# Reshaping a minibinder for a bacterial CheW-like protein

The target was a bacterial CheW-like domain-containing protein.

Target sequence: MTRQIATFLLGDTLLGIDILLVKEVYRHKAMSPIPDGPAHLLGLMNLRGRVVTVIDLNISMNRPPRVRRDNCRLLILKTQEEIRKYSDKEFLEDVRLGEDIVGFLIDEMDDVLPLVNEEILPPPPHLVDIDSDLIEGVIKQGNRLIILLDVTAVLDLVMNASSED

Starting binder: MDILDILRALAEEGLEEEVEEFIKEVEEDEDVDLDSEDPEQQKYLRFALMQFAVDHDNEEMFDAIYAQ

Modelled complex:
Amino acid sequence: MTRQIATFLLGDTLLGIDILLVKEVYRHKAMSPIPDGPAHLLGLMNLRGRVVTVIDLNISMNRPPRVRRDNCRLLILKTQEEIRKYSDKEFLEDVRLGEDIVGFLIDEMDDVLPLVNEEILPPPPHLVDIDSDLIEGVIKQGNRLIILLDVTAVLDLVMNASSED
Amino acid sequence: MDILDILRALAEEGLEEEVEEFIKEVEEDEDVDLDSEDPEQQKYLRFALMQFAVDHDNEEMFDAIYAQ
């Protein structure tokens, strides 16, 4: 199969990550906040007896705070051990995930895009308000742009900030 | 989307245990009925089933769902 991109929204911005990096999409549920944690760390959630670290991507990327929406979901990432079985996938060769289960709070699910004929393009310099160090590239879908996140870079950012706790 | 027909076809292809786990996770953990008419739950089910197809390298199933 070709590469498949899970797409989702932060505000009006359409983003994506490779679906093989997604463990599951989970309903937004109550979290246990961590006092004095970094702002992007919303808290911890119990998922079937396992702890999930919940990260607010808007805060992590210096975006305006989310206006609460009923459609919020948790995009639960796989761990490094869980992606080890994809070692034959060249497009995942450089991806590094952590050992902890991390969930990204997203504003809304969108779809899954098969990456058949599209090129991953460099981000336009003034169209995206997300740090280009966090972007693998952009994909055109009709008249819309999908910002393909560099998940390794995002996790490095949020985990380095968390380590100062 | 005929999610029950798709799941049945997958079970017949030899993925019966995997289909049983999928159903259990969807209904128990997400509290989503497989025949839900709620648009938000249908969007979740579409994603979950496409992810299942990708996880099992089933291009025919993925294409069938995506075309919906």

Nothing here was measured in an experiment: all structures and binding effects are computational predictions.

## Trial 1: M50F, F62L and Y66F

In the starting binder, M50 rested against the target's V112, F62 against Q4, V112 and P114, and Y66 against P114. Mutating all three gave a poorer predicted binder, so the starting design remained the current lead.

F50 still met target V112, L62 kept only Q4, and F66 spread across Q4 and V112 to P114. Elsewhere, binder F47, Q51 and E59 lost packing contacts, which may have outweighed that gain.

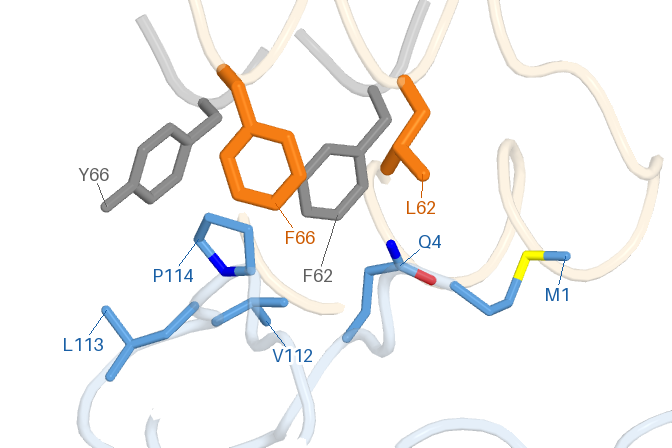
Y66F and F62L near target Q4, V112 and P114, with old side chains gray, new ones orange and target residues blue. In every panel, a dashed line is a polar contact in that particular model; the text counts only contacts that most of the models share.

## Trial 2: E30D

Binder E30 sat in a loop without lasting contact with the target. Shortening it to aspartate left predicted binding about the same, and the mutation was not kept. D30 found no partner either, and preserving the charge probably limited any indirect effect.

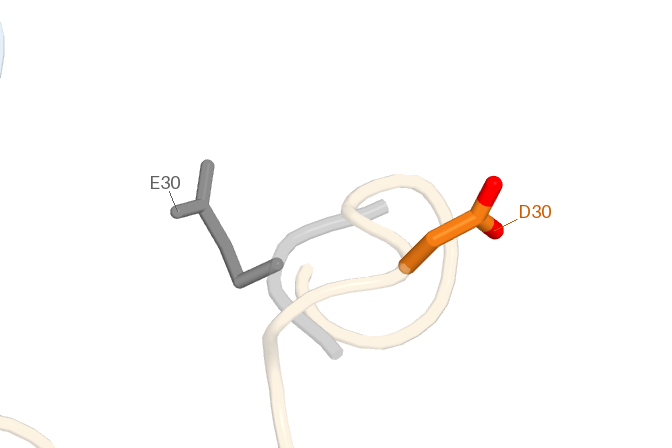
E30D, with the old binder overlaid on the new pose and no target residue near enough to draw.

## Trial 3: E40Q, R46Q and E59L

On binder helix 3, E40 formed a salt bridge with target R73 while lying near the like-charged E108, and R46 paired with target D111. On helix 4, E59 touched target M1. Removing these charges was predicted to make binding far worse.

The variant could not be placed reliably on the target. Lost salt bridges were a plausible cause, but no single mutation could be blamed.

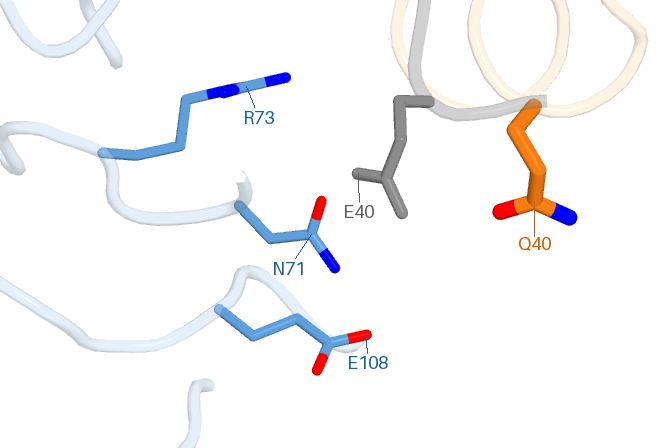
E40Q near target N71, R73 and E108, with the variant overlaid on the earlier pose.

## Trial 4: D31H, Q41M and F47P

Binder loop residue D31 had no regular partner, and Q41 only grazed target R27. F47 filled a hydrophobic patch formed by the target's A6, I19, V22, V25, M109 and V112. Together, the mutations were expected to hurt badly.

No dependable binding arrangement emerged. Proline was the likeliest culprit, since it removes the aromatic ring and tends to disrupt helices.

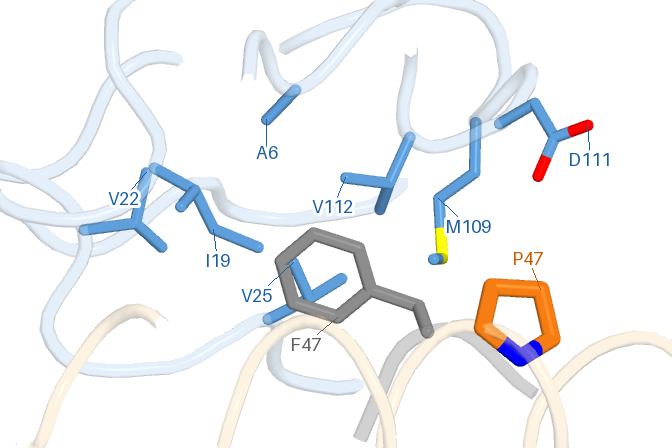
F47P among target I19, V25, M109 and V112, with the variant overlaid on the earlier pose.

## Trial 5: R46V and E59M

Hydrophobic side chains replaced binder R46, the partner of target D111, and E59, the neighbor of target M1. The result was a far poorer predicted binder whose position on the target was uncertain. As in trial 3, losing the salt bridge to D111 may have been responsible, although position 59 changed both times.

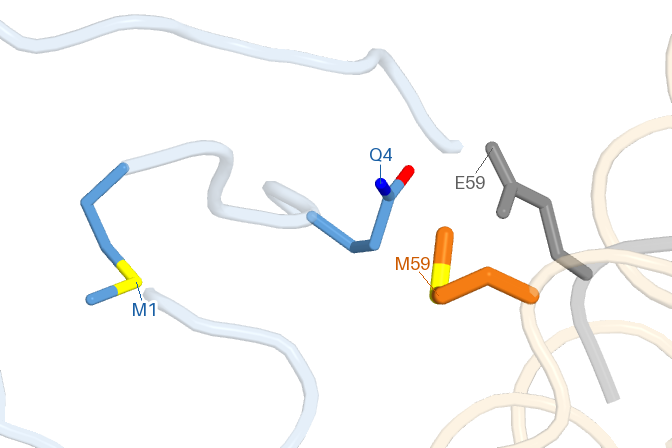
E59M beside target M1 and Q4.

## Trial 6: F62L

This time F62L was tried alone, removing the helix 4 ring that lay against target Q4, V112 and P114. The variant was predicted to bind better and became the current lead.

L62 contacted target M1 and Q4, while binder Y66 gained packing and a hydrogen bond with Q4. The smaller leucine may have made room for that tyrosine. A useful mutation had thus been hidden in the unfavorable combination of trial 1.

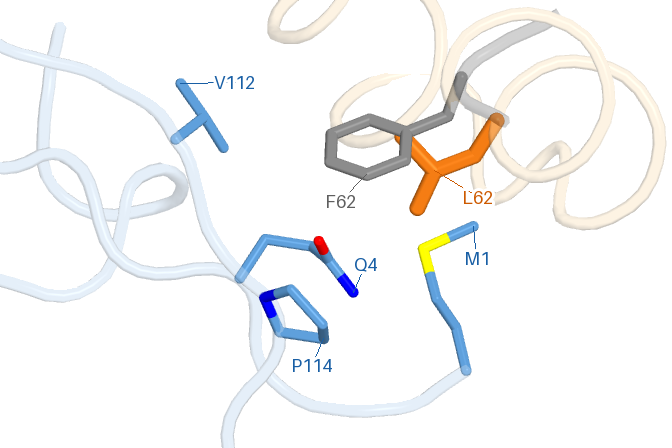
F62L with target M1, Q4, V112 and P114.

## Trial 7: Y44M and D55E

On binder helix 3, Y44 just brushed target V25, while D55 made a salt bridge with target K78 and hydrogen bonds with Y86. The pair of mutations was expected to help, and both entered the current lead.

M44 settled against target V25 and M109, suggesting that a flexible hydrophobic chain fitted better than a rigid ring. E55 retained the salt bridge and side-chain hydrogen bond. The separate contributions remained unknown.

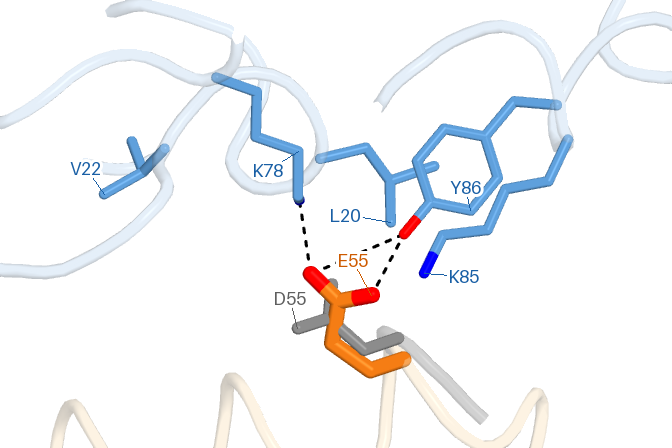
D55E near target K78, K85 and Y86.

## Trial 8: Y66F

Binder Y66 lay against target Q4 and P114 and hydrogen-bonded to Q4. Without its hydroxyl, the design was predicted to bind worse.

F66 preserved the packing but could not make the hydrogen bond, and binder L62 lost touch with target M1. The hydroxyl probably helped position helix 4.

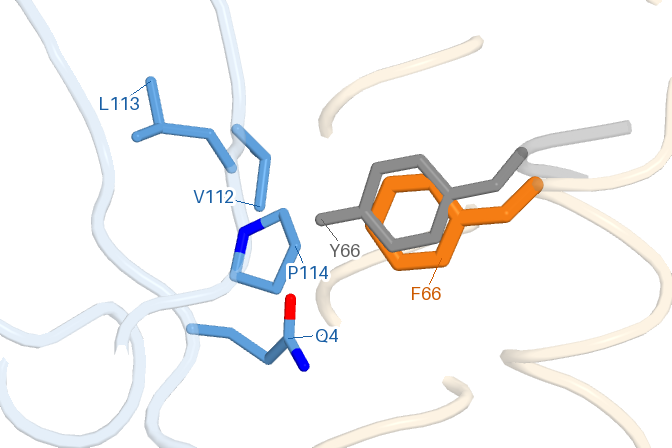
Y66F beside target Q4, V112, L113 and P114.

## Trial 9: K43F and F47S

Binder K43 paired with target E108 and hydrogen-bonded to the backbone of M109, while F47 occupied the hydrophobic patch. Replacing both produced a much poorer predicted binder.

The binder shifted, with F43 meeting target M109, D111 and V112, and S47 reaching only I19. Despite new hydrogen bonds from binder Q51, the emptied patch and missing lysine interactions apparently cost too much.

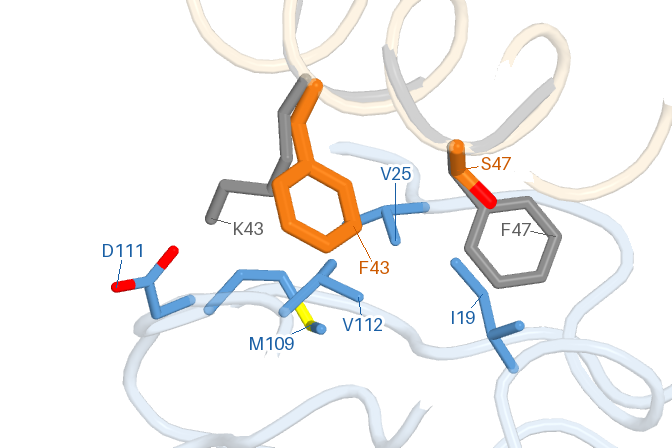
F47S and K43F near target I19, M109 and V112, with the old binder overlaid on the new pose.

## Trial 10: V54S

Binder V54, on helix 3, nestled among target M1, Q4, I19 and L20. Serine was expected to make little difference, and the current lead kept valine.

S54 made only glancing contacts, and binder E59 and L62 lost their packing with target M1. These interactions apparently contributed less than their extent suggested.

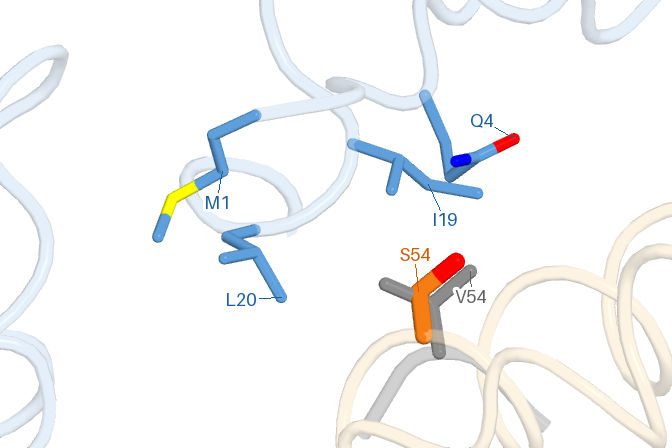
V54S among target M1, Q4, I19 and L20.

## Trial 11: M50L and L62Y

Binder M50 touched target V112, and L62 touched M1 and Q4. The double mutant was predicted to bind worse.

Both new residues kept those neighbors, and Y62 added a hydrogen bond to target Q4. However, binder Y66 lost its hold on Q4 and P114. In line with trial 6, a ring at 62 may have crowded Y66, though M50L could also have contributed.

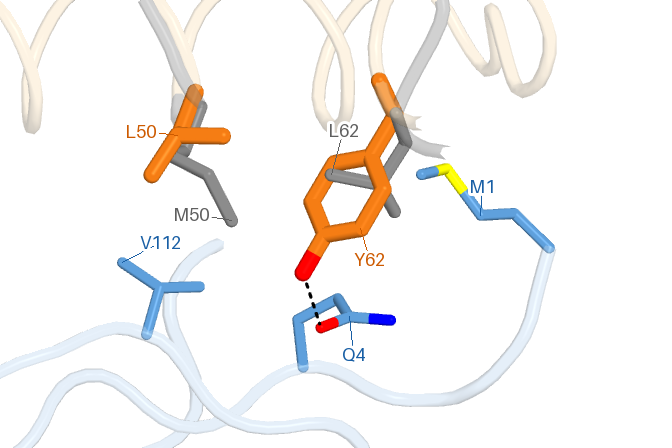
L62Y and M50L with target M1, Q4 and V112.

## Trial 12: E13A, V54S and Y66F

E13, on binder helix 1, had no persistent target contact. V54 sat among target M1, Q4, I19 and L20, and Y66 engaged Q4 and P114. This combination was expected to hurt.

S54 hydrogen-bonded to target Q4, while F66 lay against Q4, L113 and P114 without a hydrogen bond. Given trials 8 and 10, the missing tyrosine hydroxyl was the most likely cause.

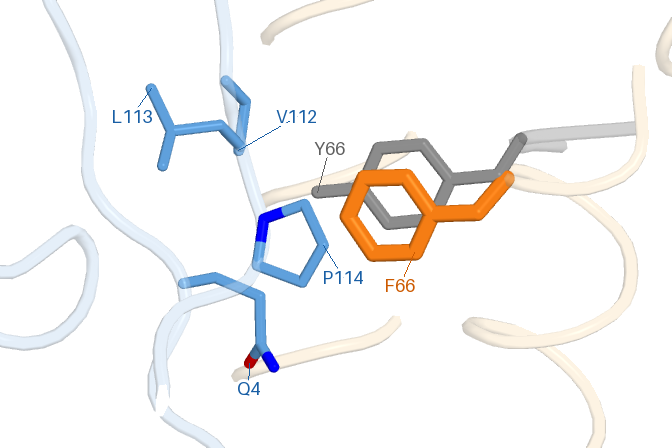
Y66F near target Q4, L113 and P114.

## Trial 13: E40Q, Q41N and M50I

In the current lead, E40 lay close to the target's negatively charged E108, Q41 had no consistent partner, and M50 touched target V112. Mutating them gave a better predicted binder, and all three mutations were carried forward.

Q40 fitted against target N71, R73, E108 and M109, hydrogen-bonding to the M109 backbone. Target R73 gained a hydrogen bond with binder N41 and a salt bridge with D38, while I50 stayed on target V112. Binder K43 gave up its salt bridge and backbone hydrogen bond.

Relieved repulsion and the new polar network could explain the net gain, although no mutation was isolated. E40Q had also appeared in trial 3, where R46 was lost alongside it.

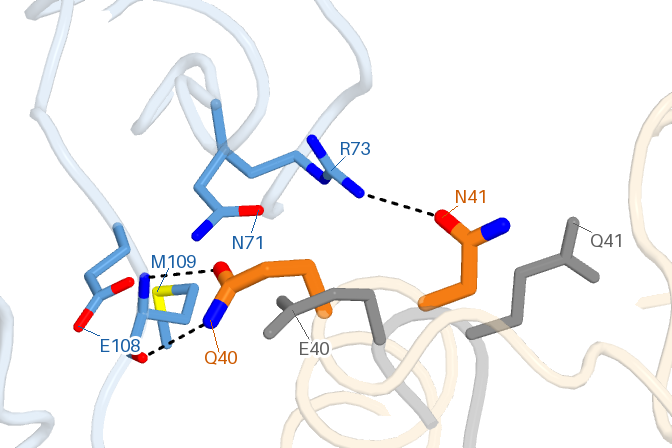
E40Q and Q41N with target N71, R73, E108 and M109.

## Trial 14: D38P, N41I and R46D

Binder D38 and N41 both held target R73, and R46 paired with target D111. With these replaced, the design was predicted to bind far worse.

None of the new residues engaged the target consistently. Proline and isoleucine lack polar side chains for R73, and aspartate was probably repelled by D111. Binder K43 picked up a salt bridge to D111, apparently without making up the loss.

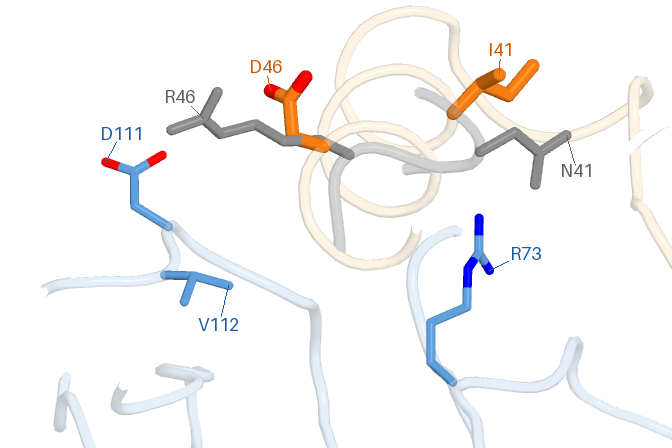
N41I and R46D near target R73, D111 and V112.

## Trial 15: D31Y, Q51H and E59S

Binder D31 now formed a salt bridge with target R27. Q51 touched target I19 and hydrogen-bonded to the backbone of V22 and K23, while E59 skimmed target M1. Predicted binding was essentially unchanged by the mutations, so the current lead stood.

Y31 traded the salt bridge for hydrogen bonds with target V25 and R27 and packing against V25. H51 kept I19 and V22 but lost K23, and S59 remained marginal. Gains and losses may have balanced.

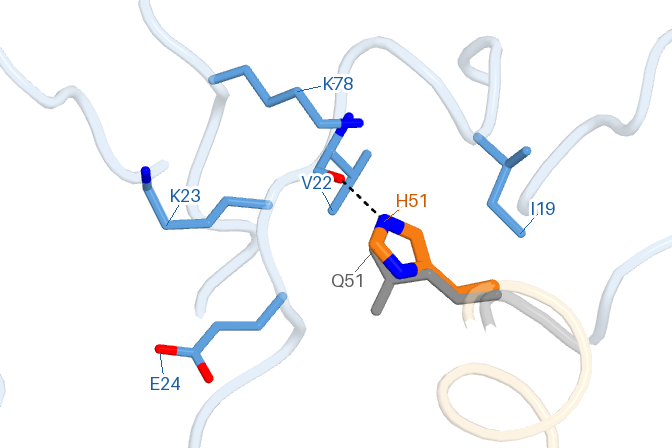
Q51H beside target I19, V22 and K23.

## Trial 16: K43E, R46E and F47W

Binder K43 lay along target M109 and D110, R46 paired with D111, and F47 covered the hydrophobic patch. Reversing both charges and enlarging the ring was expected to hurt severely.

W47 still covered much of the patch, but E46 had no partner. E43 paired with target R73, which lost its bridge to binder D38. Placing acids near the target's acidic strand was a likely problem, though tryptophan's share was unresolved.

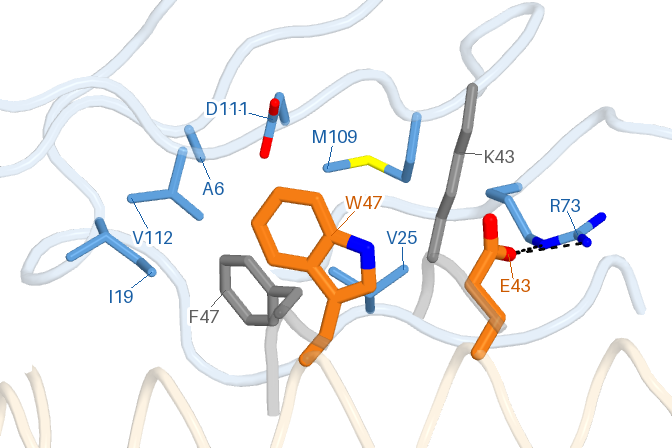
F47W and K43E near target I19, V25, R73, M109 and D111.

## Trial 17: F47Y

This mutation added a hydroxyl to binder F47, whose ring contacted the hydrophobic patch and target E24. Tyrosine made for a poorer predicted binder.

Y47 kept every neighbor except E24, so the contacts explained little. One possibility was the cost of burying a polar group among nonpolar side chains.

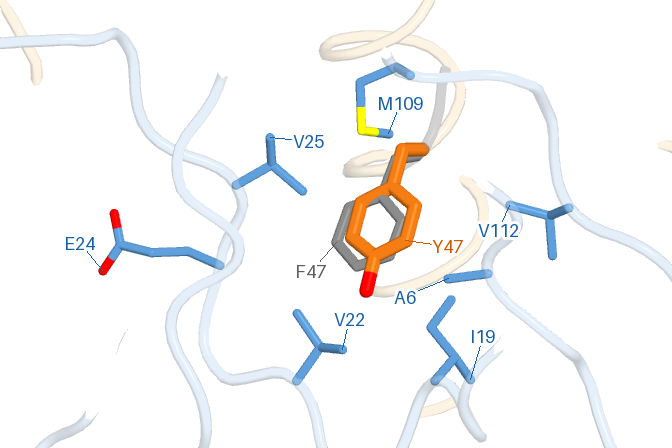
F47Y among target A6, I19, V22, E24, V25, M109 and V112.

## Trial 18: D29Q, K43E and D57E

In the binder's loops, D29 formed a salt bridge with target R27 and D57 grazed M1. Binder K43 rested on target M109 and D110. The triple mutant was predicted to bind worse.

Q29 lost its bridge and only brushed target R48, while E57 paired with target K89. E43 again took target R73, as binder D38 lost that partner and Q40 lost some packing. The new salt bridges may have been worth less than the interactions given up.

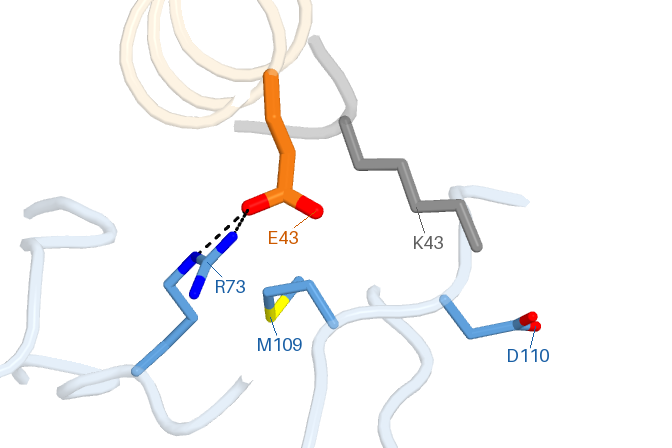
K43E with target R73, M109 and D110.

## What this target wants from a binder

The best design came from trial 13 and was predicted to bind far better than the start. It carried E40Q, Q41N, Y44M, M50I, D55E and F62L, and its interface was modelled with confidence.

Final binder: MDILDILRALAEEGLEEEVEEFIKEVEEDEDVDLDSEDPQNQKMLRFALIQFAVEHDNEEMLDAIYAQ

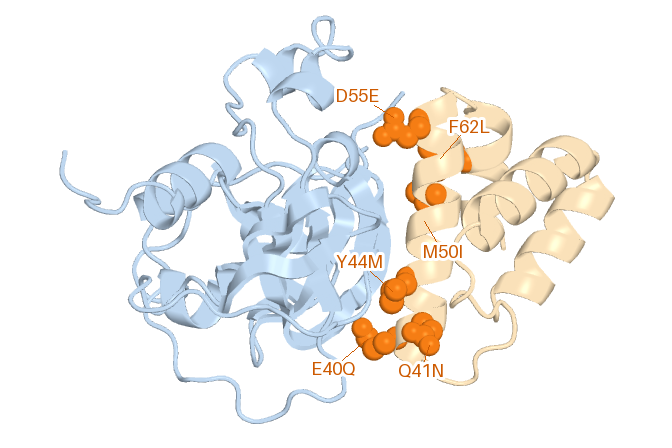
The final complex, with the target pale blue, the binder pale orange and side chains changed from the start as orange spheres.

The predictions favored an interface built on binder helix 3, with phenylalanine at 47 in the target's hydrophobic patch and arginine at 46 facing target D111. Even tyrosine was poorer at 47, and every variant lacking R46 fared far worse, although each carried other mutations. Methionine at 44 and isoleucine at 50 supplied flanking hydrophobic contacts.

Around that core, the favored combinations had neutral glutamine at 40 near target E108, aspartate at 38 and asparagine at 41 for target R73, and glutamate at 55 for target K78 and Y86. On helix 4, the predictions preferred leucine at 62 with tyrosine at 66, whose hydroxyl reached target Q4. Binder positions 30 and 54 tolerated the single mutations tried, as did 31, 51 and 59 when changed together.

The predictions argued against aromatic rings at 62, against removing the hydroxyl at 66, and against combinations that put acidic residues at 43 or 46, near the target's E108, D110 and D111.